# Nanobody substitutions against a DUF3572 protein

The target was a DUF3572 domain-containing protein from Hyphomicrobiales.

Target sequence: MALLRGKSSLTKQEAEMIGVAGLSYLASDPERIGRFLAVTGLGPENVRAAARDPSFLPALLDHLLANEKELVAFAEEMNLDPARVRTARDVLSPPVVL

Starting nanobody, numbered sequentially along the chain: QVQLVETGGGLVQPGGSLRLSCAASGFTSSVLYNGWARQVPGKGLEWVSYISSSGTALYQDSVKGRFTISRDNAKSTVYLQMNSLKPEDTAVYYCATLHFYDDTSLFGNSWGQGTQVTVSS

Predicted complex (target, then binder):
């Protein structure tokens, strides 16, 4: 059977849902969301425009993936398989874009 | 000062239906997502459904085809129509907003107080 991107990955809508779950997780705690905003350089003057950018949810998932303890906590709280978080990030921001 | 109030919970038999409502007051002008999460007894909070500011609906796999999220912007109300209910849907359901505060606040998450849904014969 040929390797298909969709066979071992999520649809774009499923990946977006995981991204939104990640945003909800971070936004429920001021320290969590504050760290994400600080690391990505977002503040009041640009966060609204950034939130509509296609790169926003993948950047948020990258933030979660960068800290194993936070990734595990997110996955457990949201009843998600941690491996699917990596898959969702990749679906939303494929590795190669020309 | 966003306030969210859920209504429509209750006791229902398996296979039944309920419609949850989430009325928002205060301010909601910069909403990115409206949604529903649930807390099953003895488990953590899990997402159920979200609707984006553009109207795209997203669902957890276990509720796809049974639940429908919708929004009435004129009434500042979000609905969750729940059909074909199962005992495993028993939970406290919370509505939530992912939004920007109007004045100087950045991004935030507001939650309602929750409404109990019990599916039991």
């Amino acid at each position: 059977m040929a390797l298909l991107r969709g066979k071992s990955s999520l649809t774009k809508q499923e990946a977006e849902m995981i991204g939104v779950a990640g945003l909800s997780y971070l936004a429920s705690d001021p320290e969590r969301i504050g760290r994400f905003l600080a690391v990505t350089g977002l503040g009041p003057e640009n966060v609204r425009a950034a939130a509509r950018d296609p790169s926003f949810l993948p950047a948020l998932l990258d933030h979660l993936l960068a800290n194993e303890k936070e990734l595990v906590a997110f996955a457990e709280e949201m009843n998600l398989d941690p491996a699917r978080v990596r898959t969702a990030r990749d679906v939303l921001s494929p590795p190669v874009v020309l | 000062q966003v306030q969210l109030v859920e209504t429509g919970g209750g006791l229902v038999q398996p296979g039944g239906s309920l419609r949850l409502s989430c009325a928002a007051s205060g301010f909601t002008s910069s909403v990115l997502y409206n949604g529903w999460a649930r807390q099953v007894p003895g488990k953590g909070l899990e997402w159920v459904s979200y609707i984006s500011s553009s109207g795209t609906a997203l669902y957890q796999d276990s509720v796809k085809g049974r639940f429908t999220i919708s929004r009435d912007n004129a009434k500042s109300t979000v609905y969750l129509q729940m059909n074909s209910l199962k005992p495993e849907d028993t939970a406290v359901y919370y509505c939530a907003t992912l939004h920007f505060y109007d004045d100087t606040s950045l991004f935030g998450n507001s939650w309602g107080q929750g409404t109990q849904v019990t599916v039991s014969s």

All structures and binding outcomes here were computed, and none was measured experimentally.

## CDR1 and CDR2

The first mutant, Y33R in CDR1, scored far below the starting nanobody, which remained the working design. Tyr33 had rested against the target's Val20, but with arginine the model could not place the binder reliably. A charged, flexible side chain was probably a poor substitute for an aromatic ring on this nonpolar surface.

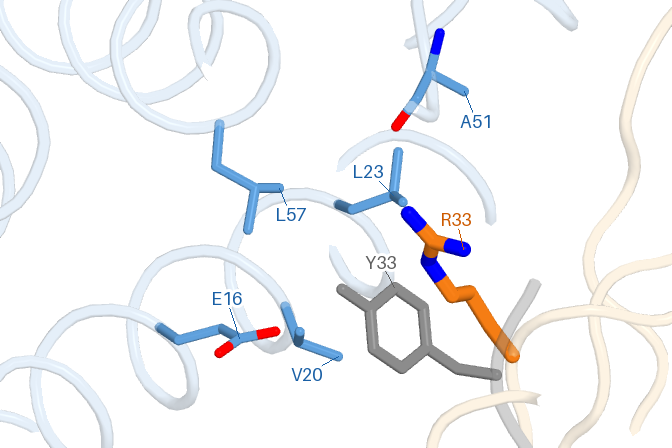
Y33R laid onto the earlier design's pose, with the old side chain gray, the new one orange and target Glu16, Val20, Leu23, Ala51 and Leu57 blue. These views use one predicted model apiece and draw its polar contacts as dashes; the description keeps to bonds found in a majority of the models.

L58M in CDR2 left predicted binding essentially unchanged and was not kept. Leucine had lain against target Gln13, Glu16 and Met17, whereas methionine retained only Glu16. Elsewhere, binder Ser30 gained a hydrogen bond to the target's Arg48, which may have offset the lost packing.

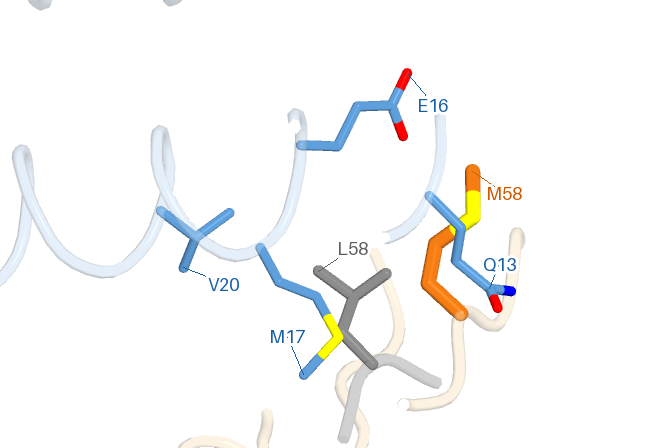
L58M with target Gln13, Glu16, Met17 and Val20.

With S30I in CDR1, predicted binding was reduced. Ser30 had only grazed the target's Arg48, yet the mutant had no dependable docked structure. Isoleucine has no side-chain hydrogen-bonding group, so it may have been a poor neighbor for the charged arginine.

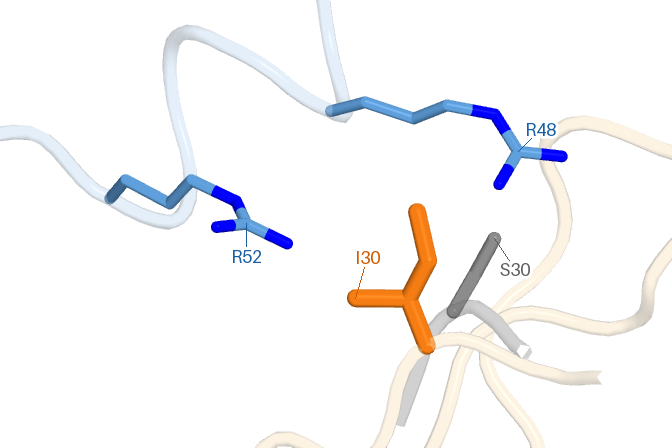
S30I with target Arg48 and Arg52.

## The CDR3 loop

G108R scored level with the working design and was set aside. Gly108 had brushed target Ala27, and the arginine made no lasting contact with the target. Its long side chain presumably found room away from the interface.

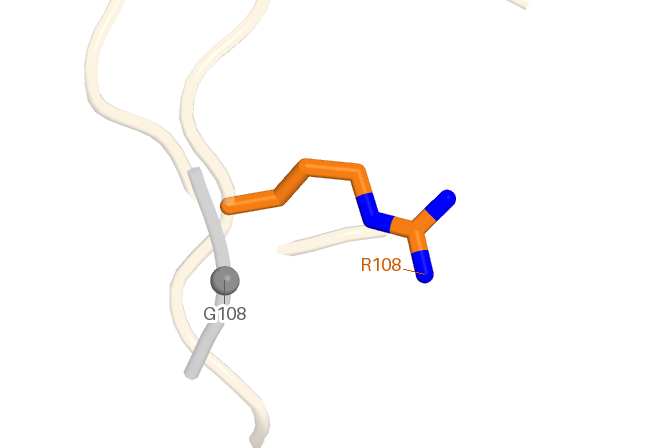
G108R, with no target residue close enough to be drawn.

F107L outperformed the working design in silico by a wide margin and replaced it. Leucine packed against target Leu23 and Ile33, just as phenylalanine had, but contacts appeared elsewhere. Binder Tyr33 reached the target's Leu23, while binder Ser30 and the backbone of binder Asp102 formed hydrogen bonds with target Arg48. One reading is that the smaller side chain fitted this hydrophobic patch better and let the surrounding loops settle closer.

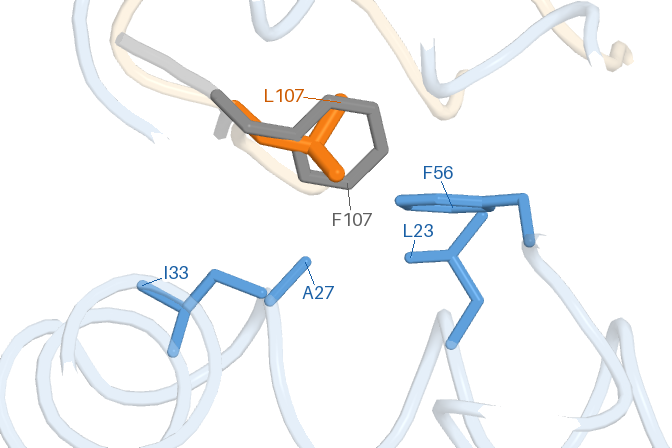
F107L with target Leu23, Ala27, Ile33 and Phe56.

The N109T mutant was less likely to bind, by the model, and was dropped. Asn109 had hydrogen-bonded to target Ser24 and Ser28 and packed against Ser24 and Ala27. Threonine kept a bond to the Ser24 backbone and the packing on Ala27, and added a backbone-to-backbone bond with Ala27, but lost the bonds to the serine side chains. The longer reach of asparagine's amide, which can both donate and accept hydrogen bonds, probably suited those hydroxyls better.

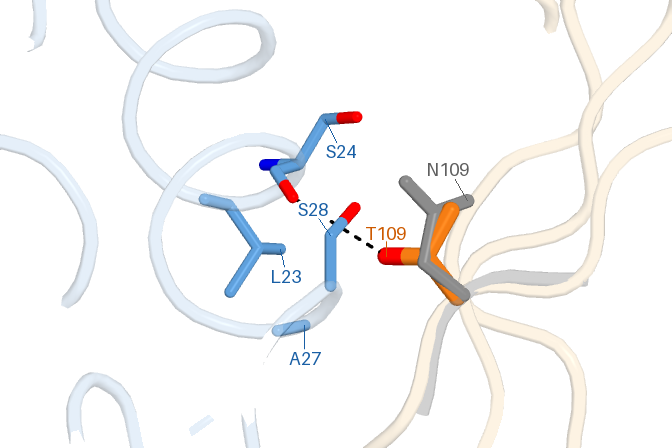
N109T with target Leu23, Ser24, Ala27 and Ser28.

Predicted binding fell sharply with F100Y. Phe100 had nestled against target Val47, Arg48 and Ala51. Tyrosine made a hydrogen bond to the Arg48 backbone but lost Ala51. Binder Leu98 also lost its packing on target Ser24, and binder Tyr101 and Ser105 lost their hydrogen bonds to target Arg48. Accommodating the extra hydroxyl may have shifted the ring and the loop with it.

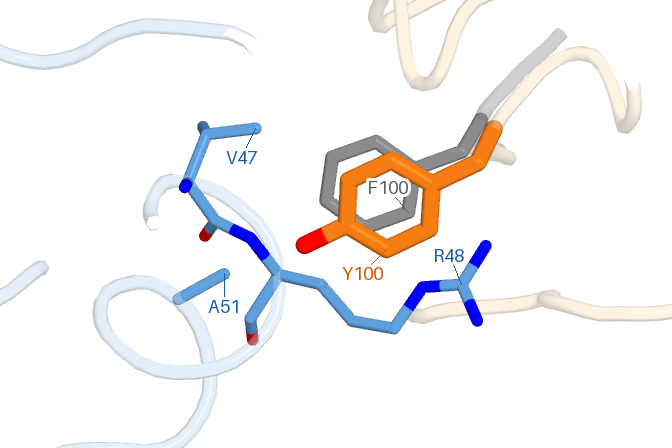
F100Y with target Val47, Arg48 and Ala51.

F100D also scored far below the working design, so Phe100 stayed. The model found no convincing placement for this mutant. Aspartate might seem a natural partner for target Arg48, but the ring had also covered target Val47 and Ala51, nonpolar surfaces that a short, charged side chain would be expected to fit poorly.

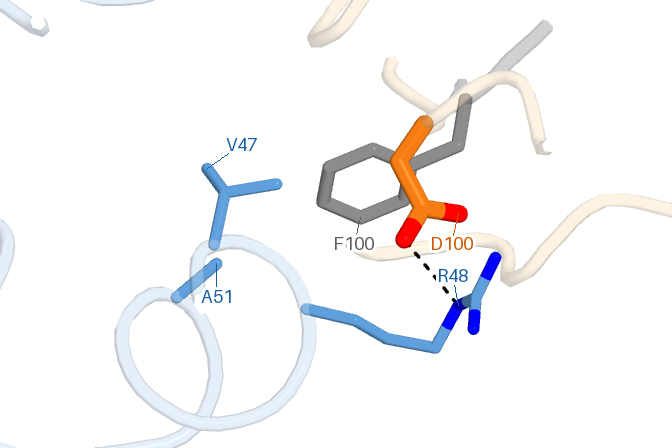
F100D with target Val47, Arg48 and Ala51.

## Around target Arg48 and the neighboring helix

S30D improved predicted binding and joined F107L in the working design. Where serine had offered a hydrogen bond to target Arg48, aspartate formed salt bridges with both Arg48 and Arg52. The backbone of binder Val31 and the packing of binder Leu32 now engaged Arg52 too, and binder Asn109 gained a backbone-to-backbone bond with target Ala27. Taken with the isoleucine result, this suggested that position 30 favored polarity, and especially a negative charge facing the arginines.

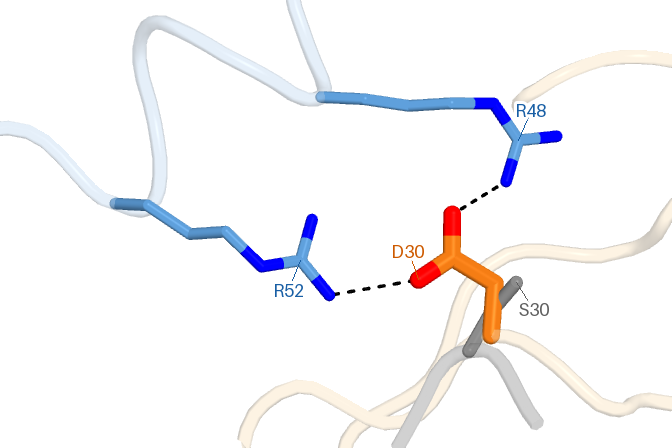
S30D with target Arg48 and Arg52.

D102E in CDR3 made no appreciable difference to predicted binding and was not adopted. Asp102 had bonded to target Arg48 through its backbone, while the longer glutamate was left with only a glancing contact. In the framework, binder Trp47 exchanged packing on target Ser24 and Met78 for Met17. Neither acid formed a salt bridge, so side-chain length seemed to matter little here.

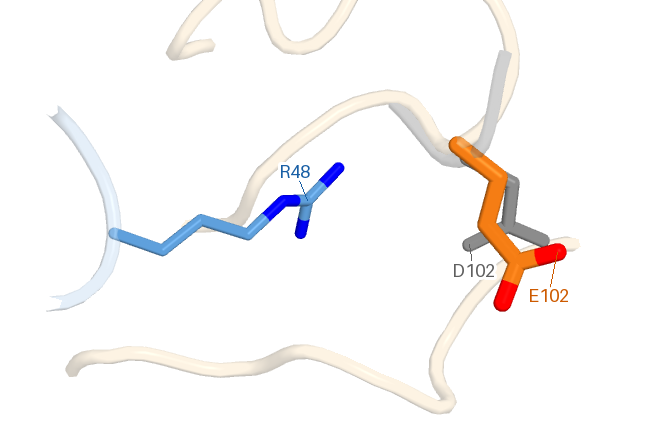
D102E with target Arg48.

L98I in CDR3 scored above the working design and was carried forward with F107L and S30D. Both leucine and isoleucine lay against target Leu23 and Ser24, so the contacts did not explain the gain. Isoleucine branches closer to the backbone, which might have steadied the loop or given a snugger fit.

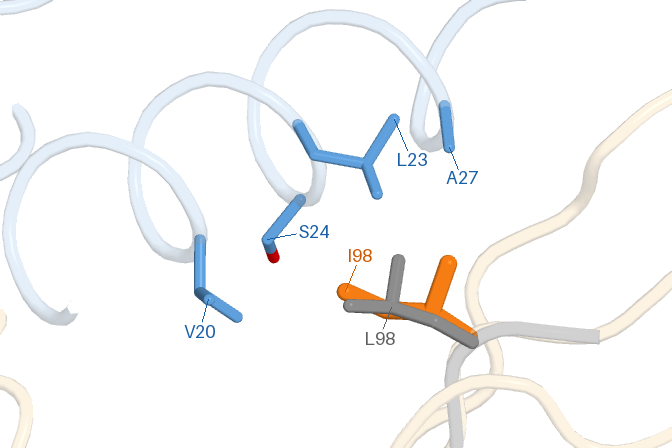
L98I with target Val20, Leu23, Ser24 and Ala27.

## CDR3 and its neighboring contacts

G108K was about as likely to bind as the working design, by the model, and was left out. Lysine, like glycine, only skimmed target Ala27. Binder Ser105 picked up packing on target Gly43, while it and binder Tyr101 lost their hydrogen bonds to target Arg48. As with arginine, the positive charge found no partner.

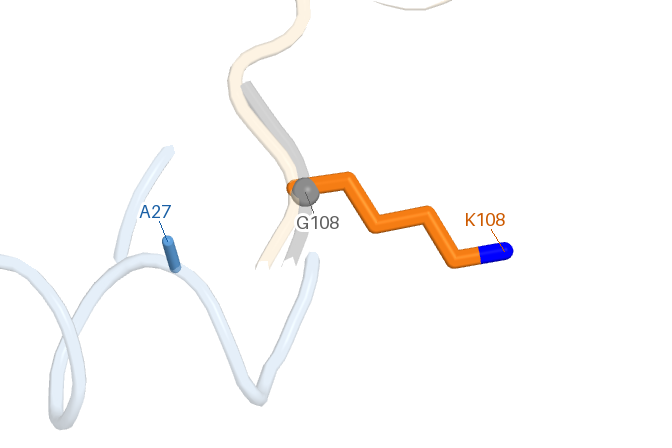
G108K with target Ala27.

F100Y, now made in the design carrying Asp30 and Ile98, underperformed in silico. Tyrosine again held target Val47 and Arg48 but lost Ala51. Binder Ser105 gained packing on target Gly43, but binder Asp30 and Leu32 lost their hold on target Arg52, and binder Tyr101 lost its backbone bond to Arg48. Seeing a loss in both backgrounds strengthened the inference that the hydroxyl did not fit.

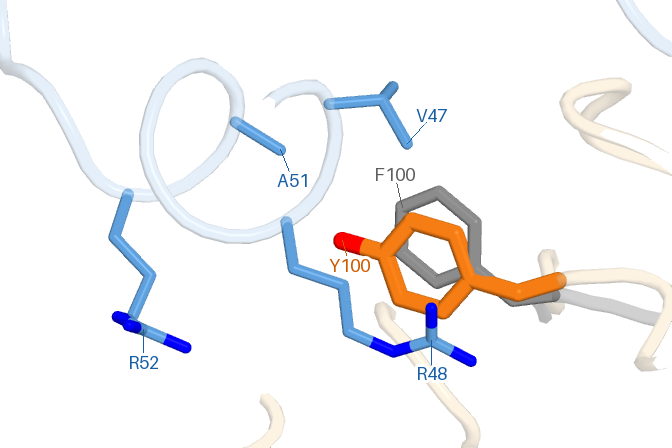
F100Y with target Val47, Arg48, Ala51 and Arg52.

S105G scored much the same as the working design, which retained its serine. Ser105 had packed against target Pro44 and hydrogen-bonded to Arg48, whereas glycine made only faint contact with Pro44, Val47 and Arg48. The serine's bond therefore appeared dispensable, perhaps because a polar contact at the edge of an interface competes with water.

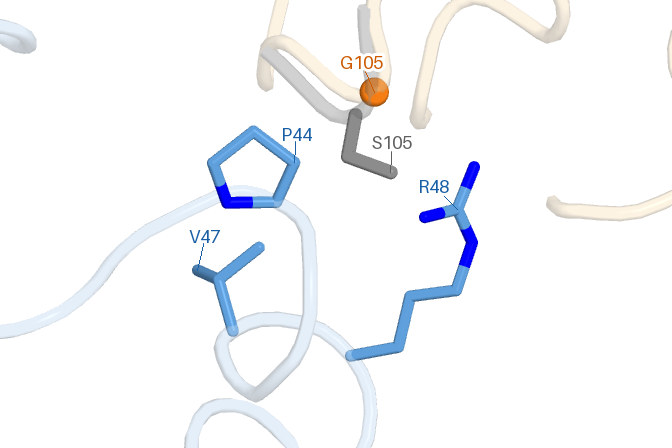
S105G with target Pro44, Val47 and Arg48.

F100W reduced predicted binding and was discarded. Tryptophan preserved the packing on target Val47, Arg48 and Ala51, and Arg48 traded its hydrogen bond with binder Ser105 for one with the backbone of binder Thr104. These contacts gave no clear reason for the decline. Alongside the tyrosine and aspartate results, it suggested a site closely matched to phenylalanine's size and nonpolar character.

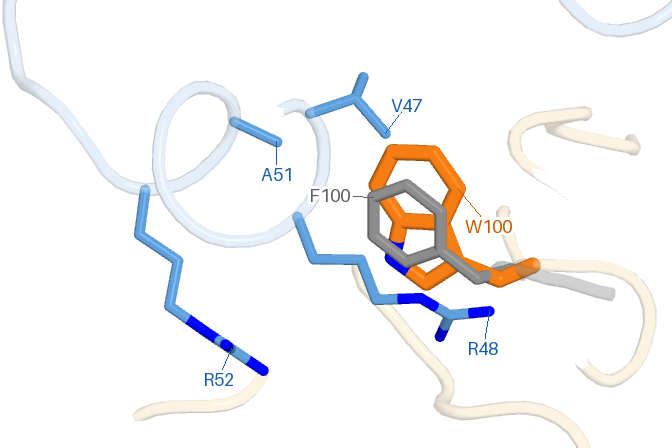
F100W with target Val47, Arg48, Ala51 and Arg52.

## CDR2 and the rim of the interface

Predicted binding held steady with S53D in CDR2, and the substitution was not taken up. Serine's hydrogen bond to target Arg52 gave way to a salt bridge and packing with the same residue. Binder Asp30 already paired with that arginine, so another acid may have added too little to repay the cost of shedding its water.

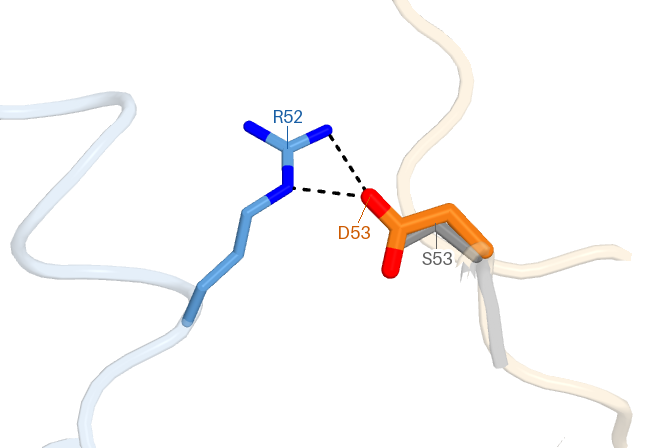
S53D with target Arg52.

A57Q, also in CDR2, performed on a par with the working design in silico and was passed over. Alanine had made slight contact with target Gln13, and the mutant formed a backbone hydrogen bond to it. Since that bond did not use the new side chain, the added amide apparently contributed little.

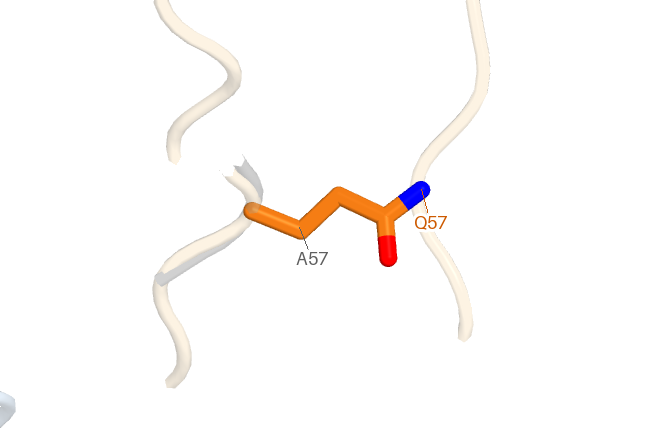
A57Q, with no target residue close enough to be drawn.

Back in CDR3, G108M scored neither clearly above nor below the working design and was not retained. Methionine, like glycine, merely brushed target Ala27. The hydrogen bonds to target Arg48 moved from binder Tyr101 and Ser105 to the backbones of binder Asp102 and Thr104, and binder Trp111 gained one to target Ser28. Position 108 thus seemed indifferent to long side chains, whether positive or nonpolar.

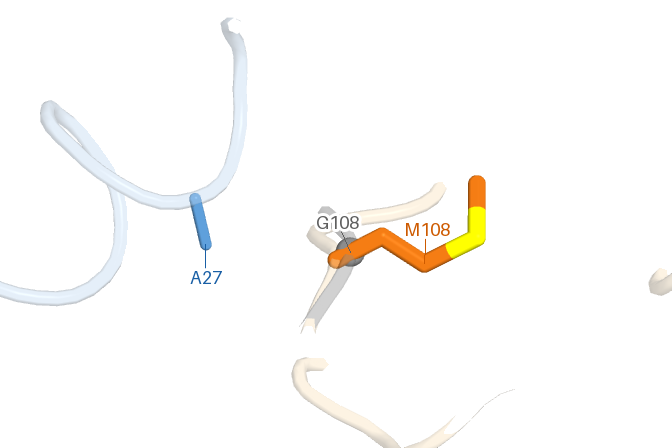
G108M with target Ala27.

Y59Q in CDR2 left predicted binding about where it was, and the working design stood. Tyrosine had lightly touched target Gln13 and Met17, and glutamine grazed only Met17. Binder Tyr50 gained packing on target Glu16, while binder Trp47 lost it on target Met78. The ring at position 59 was probably too peripheral to matter much.

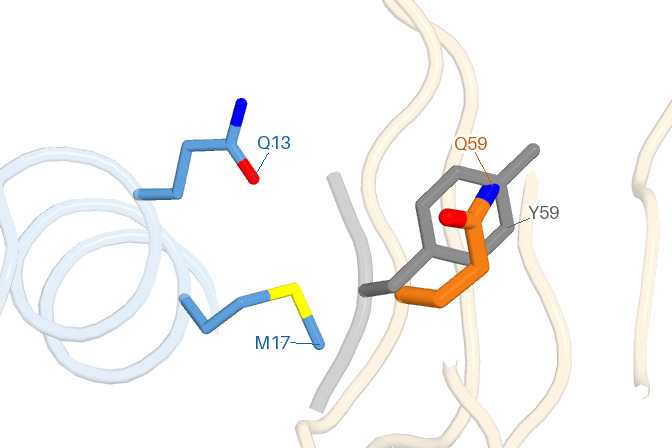
Y59Q with target Gln13 and Met17.

## The interface as a whole

The best design combined F107L, S30D and L98I. It scored far above the starting nanobody, and its interface was predicted with confidence.

Its sequence: QVQLVETGGGLVQPGGSLRLSCAASGFTSDVLYNGWARQVPGKGLEWVSYISSSGTALYQDSVKGRFTISRDNAKSTVYLQMNSLKPEDTAVYYCATIHFYDDTSLLGNSWGQGTQVTVSS

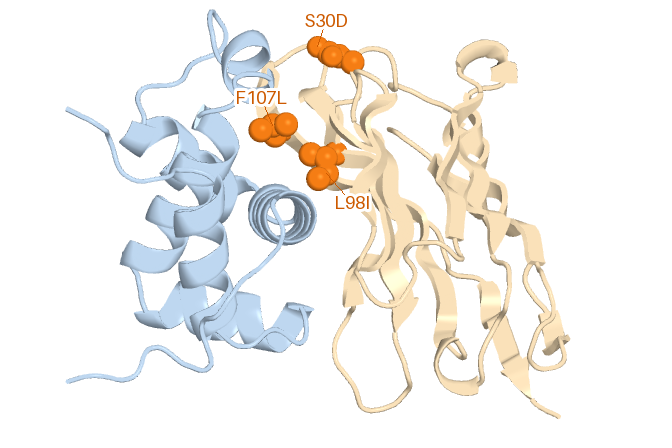
The whole final complex, with the target pale blue, the binder pale orange and the side chains that differ from the start as orange spheres.

The predictions favored a closely fitted hydrophobic core. On the binder, this meant phenylalanine at 100 against target Val47, Arg48 and Ala51, leucine at 107 against target Ile33, isoleucine at 98 against target Leu23 and Ser24, and tyrosine at 33 over target Val20 and Leu23. Binder Leu45, Trp47 and Tyr50 extended the packing to target Met17, Ala21 and Met78, though they were never varied.

Around that core, the model preferred aspartate at binder position 30, facing target Arg48 and Arg52, and asparagine at 109 beside target Ser24 and Ala27. Binder positions 53, 57, 58, 59, 102, 105 and 108 tolerated the substitutions tried without predicted benefit. The predictions argued against arginine at 33, isoleucine at 30, threonine at 109, and a larger, more polar or charged replacement for Phe100.